Scientist: The target is yeast prephenate dehydrogenase, TYR1: KVIGIIGLGDMGLLYANKFTDAGWGVICCDREEYYDELKEKYASAKFELVKNGHLVSRQSDYIIYSVEASNISKIVATYGPSSKVGTIVGGQTSCKLPEIEAFEKYLPKDCDIITVHSLHGPKVNTEGQPLVIINHRSQYPESFEFVNSVMACLKSKQVYLTYEEHDKITADTQAVTHAAFLSMGSAWAKIKIYPWTLGVNKWYGGLENVKVNISLRIYSNKWHVYAGLAITNPSAHQQILQYATSATELFSLMIDNKEQELTDRLLKAKQFVFGKHTGLLLLD

The starting binder is a nanobody: EVQLLESGGGEVQPGGSLRLSCAASGFTFSSYEISWYRQAPGKQREWVSTITSGGDTNYASSVKGRFTISRDNAKNTLYLQMSSLRAEDTAVYYCAKDTGYGWDRYGEDYWGQGTLVTVKP

Numbering runs sequentially along each chain, without an antibody scheme. What is the site like?

Colleague: The target offers acidic Glu37, Glu40 and Glu68, basic Lys41, Lys123 and Lys222, polar Ser70 and Asn71, and hydrophobic Val67 and Ile75. All structures and outcomes here are computed, not measured.

Scientist: Call the best design so far the reference. The starting binder has no reliable pose, so no contacts can be assigned. Should its D98H, R105S, Y106H mutant, altered in CDR3, bind worse?

Colleague: No, it is predicted to do equally poorly. Removing two charges leaves the pose unresolved.

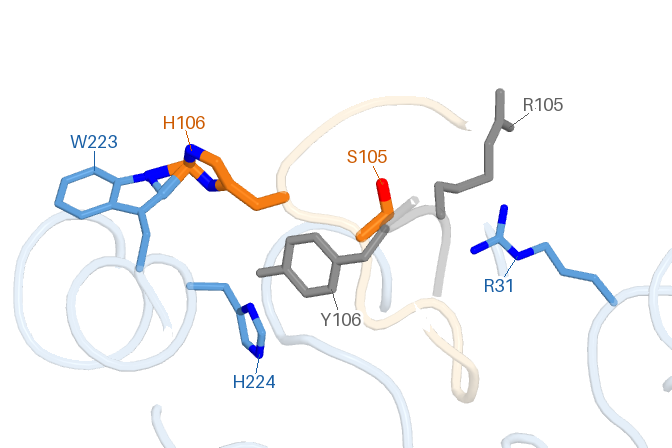
Y106H and R105S with target Arg31, Trp223 and His224, the old binder overlaid on the new pose, with old side chains gray, new ones orange and target residues blue. Dashes in these pictures mark polar contacts in a single prediction; the text counts only contacts that most of the models share.

Scientist: Would I34M in CDR1, with D104R and R105V in CDR3, strengthen the modelled grip?

Colleague: No, it stays roughly where it was, without a dependable pose.

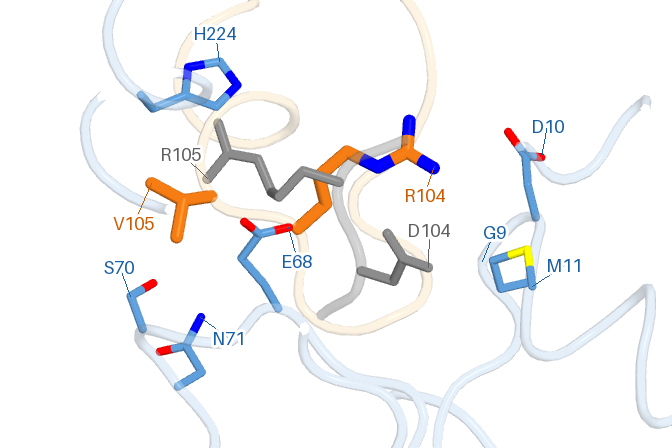
D104R and R105V with target Asp10, Glu68, Ser70 and Asn71.

Scientist: Is I34M with T52Y, in CDR2, likely to make the binder stickier?

Colleague: No, it is predicted to be unchanged. The added aromatic ring brings no settled interface.

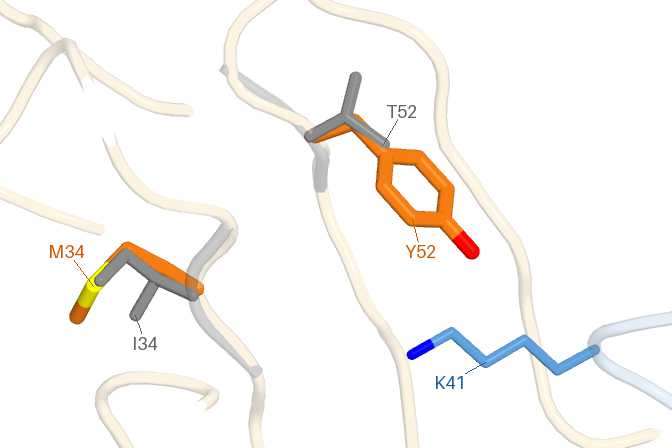
T52Y and I34M with target Lys41.

Scientist: What is the expected effect of I34M, D104R and R105T?

Colleague: Essentially none, and placement remains uncertain. This mutant nevertheless becomes the reference, so all three mutations carry forward.

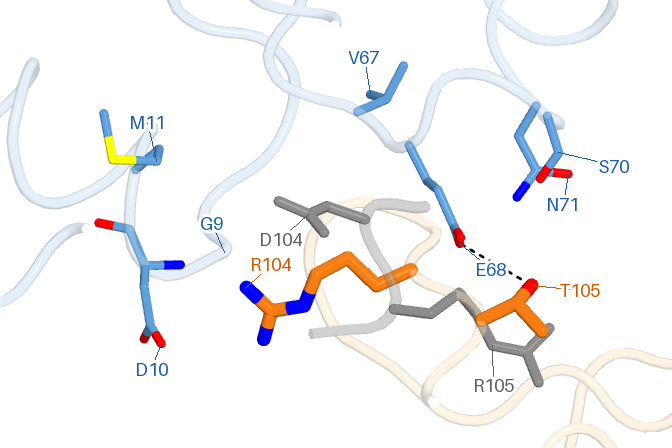
R105T and D104R with target Asp10, Glu68, Ser70 and Asn71.

Scientist: If we make K97R and T105D in CDR3, do we lose predicted affinity?

Colleague: No, it stays at the same poor level, with no trustworthy contacts to interpret.

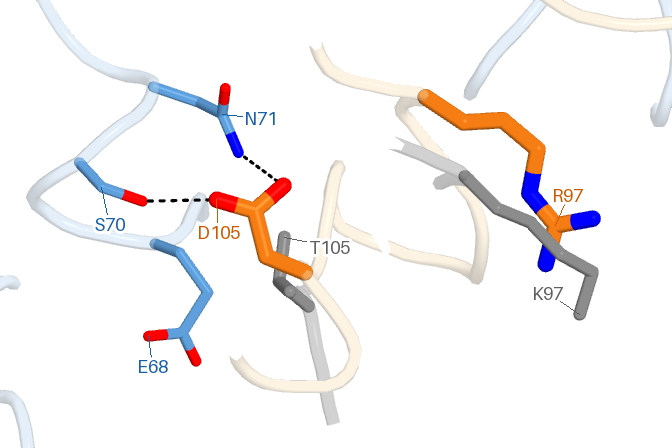
T105D and K97R with target Glu68, Ser70 and Asn71.

Scientist: With T105D and G107S, would you expect a stronger or weaker binder?

Colleague: Neither. Serine should restrict the loop more than glycine, but the predicted pose remains unsettled.

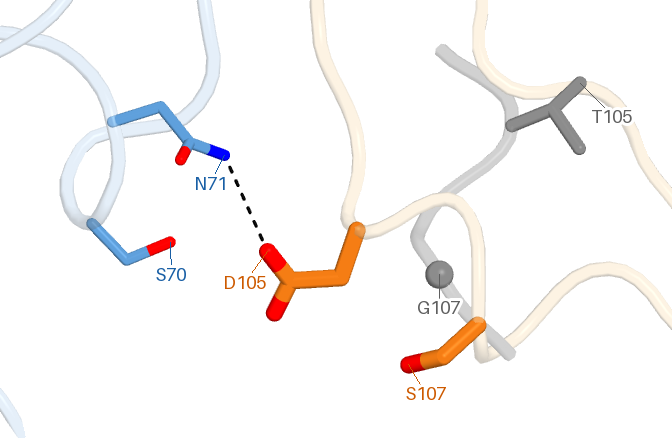
T105D and G107S with target Ser70 and Asn71.

Scientist: Should E33W in CDR1, with W103D in CDR3, bind worse than the reference?

Colleague: No, the prediction is just as poor. Since neither design docks convincingly, this says little about either position.

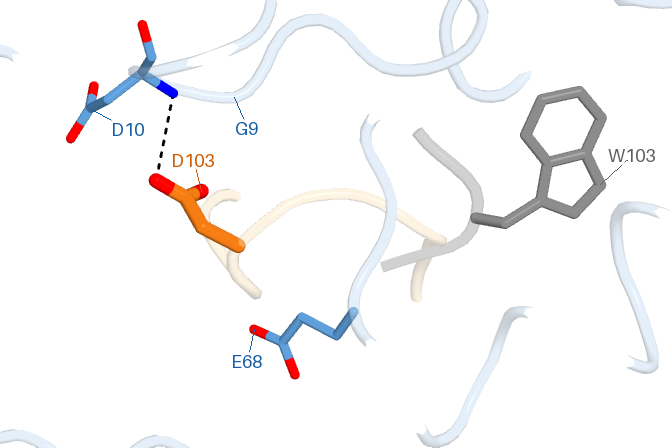
W103D with target Gly9, Asp10 and Glu68.

Scientist: Would S53R, adding positive charge to CDR2, strengthen the grip?

Colleague: No, modelled binding stays where it was, still without a clear pose.

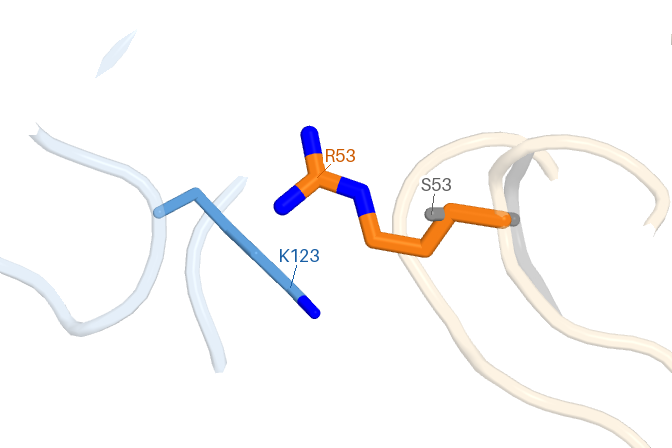
S53R with target Lys123.

Scientist: Is S53E with T105D, replacing two hydroxyl side chains with acids, likely to make it stickier?

Colleague: Yes, it is predicted to be far stickier, and becomes the reference. A defined pose appears: binder Glu53 forms a salt bridge with target Lys222, and binder Asp105 hydrogen-bonds to target Ser70. Carboxylates suit both partners, which may anchor the two loops. T105D brings no gain in its earlier pairings, so S53E or the combination probably matters, but neither mutation is tested alone.

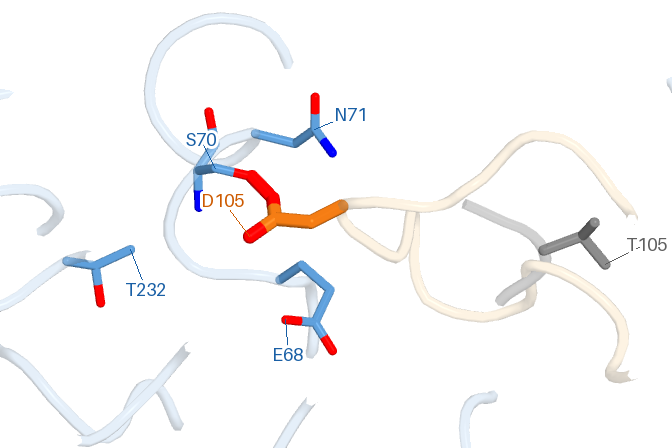
T105D with target Glu68, Ser70, Asn71 and Thr232.

Scientist: Binder Glu53 holds that bridge, and binder Arg104 rests against target Glu68. What is the expected effect of E53S with R104S?

Colleague: They are expected to diminish binding greatly. The pose becomes unreliable even with binder Asp105 retained. Removing two charges that complement the target is a plausible cause, though their shares cannot be separated.

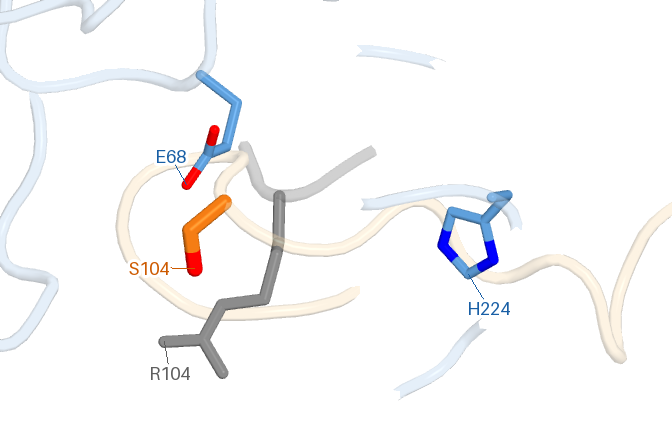
R104S with target Glu68 and His224.

Scientist: Consider M34I, E53D, G54S, N58Y and G107Y. Binder Glu53 pairs with target Lys222, binder Asn58 grazes target Lys41, and the others make no steady contact. Do we lose affinity?

Colleague: No, we gain predicted affinity, and all five carry forward. Binder Asp53 bridges to a different lysine, target Lys123. Binder Tyr58 lies against target Lys41 and Tyr42, while binder Tyr107 brushes target Arg31 and Tyr34. Adding aromatic contact while keeping a charge pair may help, but no single mutation earns the credit.

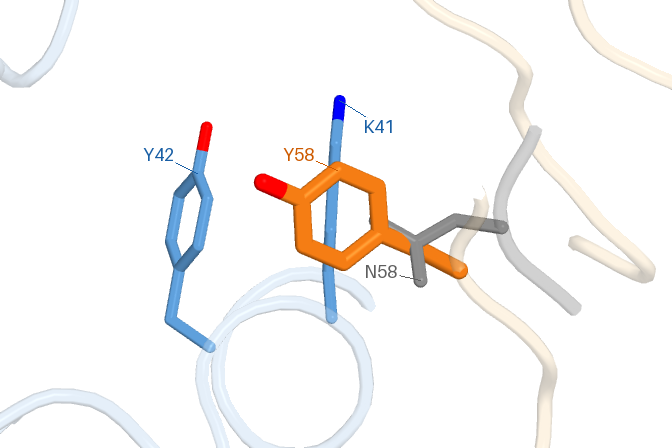
N58Y with target Lys41 and Tyr42.

Scientist: Binder Thr28, in CDR1, has no lasting contact. Would T28L give a stronger or weaker binder?

Colleague: Neither; the prediction is comparable, so the reference stands. Binder Leu28 meets target Ser220, whose backbone gains a hydrogen bond from binder Ser31. Binder Asp98 contacts target Lys222, and binder Arg104 bridges to target Asp10. These added contacts do not explain the unchanged result.

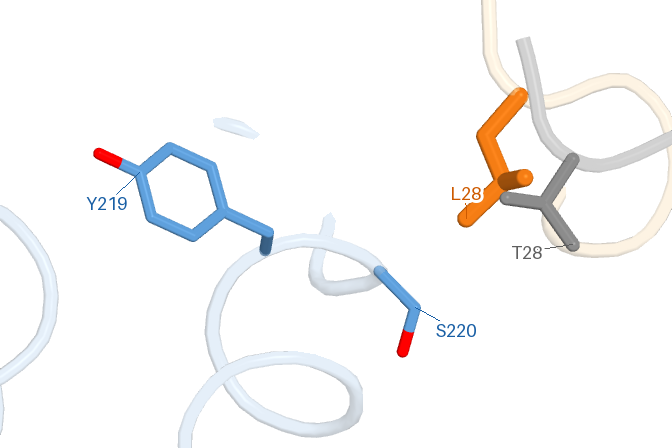
T28L with target Tyr219 and Ser220.

Scientist: Binder Thr52 has no steady partner, and binder Tyr107 skims target Arg31 and Tyr34. Should the T52Y, Y107S mutant bind worse?

Colleague: Yes, it is predicted to be far worse. Binder Tyr52 and Thr50 hydrogen-bond to target Tyr42 and Lys41 respectively, but binder Ser107 makes no steady contact. Binder Glu33 switches its salt bridge from target Lys41 to Lys222 and approaches target Asp10. Repulsion between those acids, or losing the ring at binder position 107, may outweigh the new bonds.

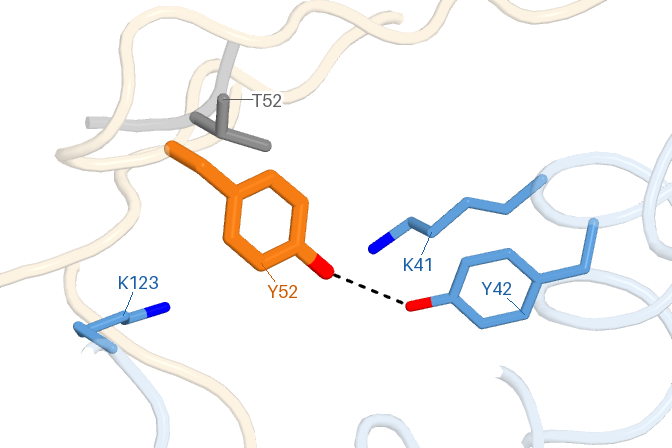
T52Y with target Lys41, Tyr42 and Lys123.

Scientist: Binder Tyr32, in CDR1, lightly contacts target Ser220 and Asn221. Would Y32W strengthen the grip?

Colleague: Yes, it strengthens predicted binding and joins the reference. Binder Trp32 only grazes target Asp10, but the binder's framework Glu1 gains a salt bridge with target Lys222. The larger ring may act indirectly, by shifting how the binder sits.

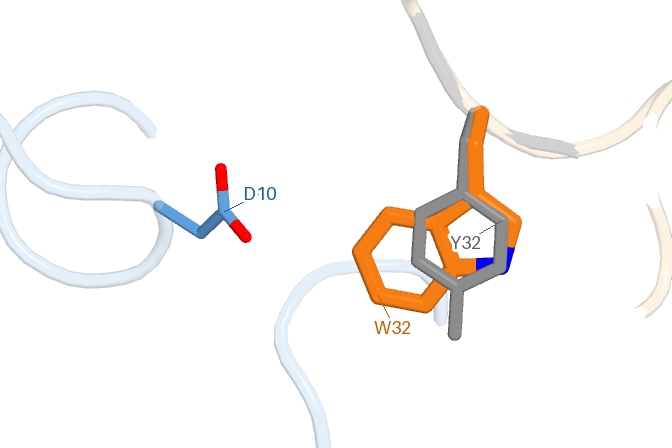
Y32W with target Asp10, the old binder overlaid on the new pose.

Scientist: Besides that light contact from binder Trp32, binder Glu33 bridges to target Lys41 and binder Tyr107 brushes target Tyr34. Are W32Y, E33Y and Y107S likely to make it stickier?

Colleague: No, it is predicted to be far less sticky. Binder Tyr32 just reaches target Lys222, binder Tyr33 skims target Leu13, Tyr42 and Lys123, and binder Ser107 has no steady partner. Binder Tyr37, Thr50 and Asp53 gain contacts, but the salt bridges from binder Glu1 to target Lys222 and binder Lys64 to target Glu40 disappear, as does binder Trp103's packing against target Asn71. Undoing Y32W probably contributes. Y107S features in two large setbacks, though never alone.

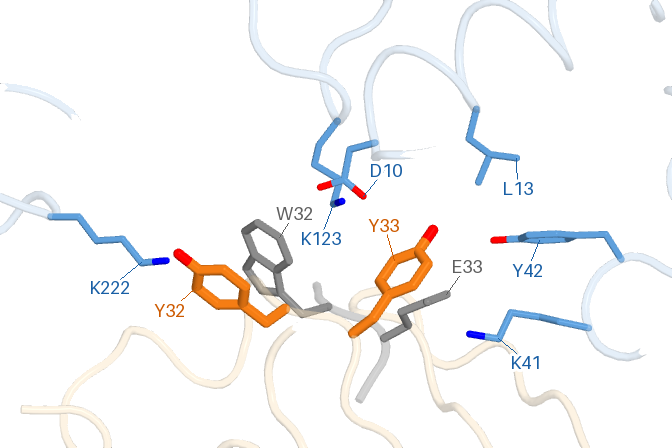
E33Y and W32Y with target Asp10, Leu13, Lys41, Tyr42, Lys123 and Lys222.

Scientist: Binder Tyr58, in CDR2, lies against target Lys41. What is the expected effect of Y58D?

Colleague: It is expected to enhance binding, and is kept. Binder Asp58 hardly meets target Lys41, so a direct salt bridge is not the explanation. Binder Arg45 now packs against target Tyr34 and bridges to target Glu37, while binder Ser61's backbone hydrogen-bonds to target Glu40. Binder Glu33 and Thr50 lose their bridge and packing with target Lys41, and binder Trp47 leaves target Glu37. The smaller, acidic side chain may let the framework settle more favorably.

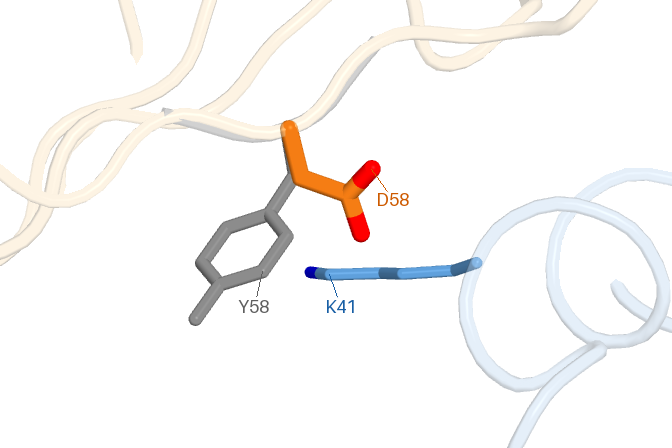
Y58D with target Lys41.

Scientist: Which design is best overall?

Colleague: That one, predicted to bind far better than the start, with a confidently modelled interface. It carries Y32W, S53D, G54S, N58D, D104R, R105D and G107Y: EVQLLESGGGEVQPGGSLRLSCAASGFTFSSWEISWYRQAPGKQREWVSTITDSGDTDYASSVKGRFTISRDNAKNTLYLQMSSLRAEDTAVYYCAKDTGYGWRDYYEDYWGQGTLVTVKP

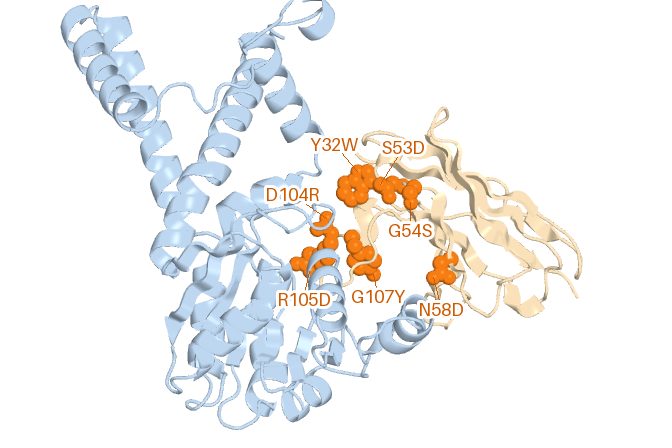
The whole final complex, with the target pale blue, the binder pale orange and side chains that differ from the start as orange spheres.

Scientist: What does this target want from a binder?

Colleague: The predictions favor an aromatic CDR3 supported by polar anchors. Binder Trp103 nestles among target residues including Ile6, Val67, Ile75 and Tyr79. Binder Tyr101 packs against target Tyr34, Glu37 and Leu38, and binder Tyr106 and Tyr110 against target His224. Hydrogen bonds join binder Asp105 to target Ser70 and Asn71, and binder Tyr107 to target Tyr34. The framework supplies complementary charges, binder Glu1 for target Lys222 and binder Arg45 for target Glu37.

On the binder, they also favor tryptophan at 32, aspartate at 58 and, less certainly, an acid at 53, although none is a main contact in the final model. They disfavor replacing the charges at 53 and 104 together with serine, and the combinations that remove Tyr107 while placing tyrosine at 33 or 52.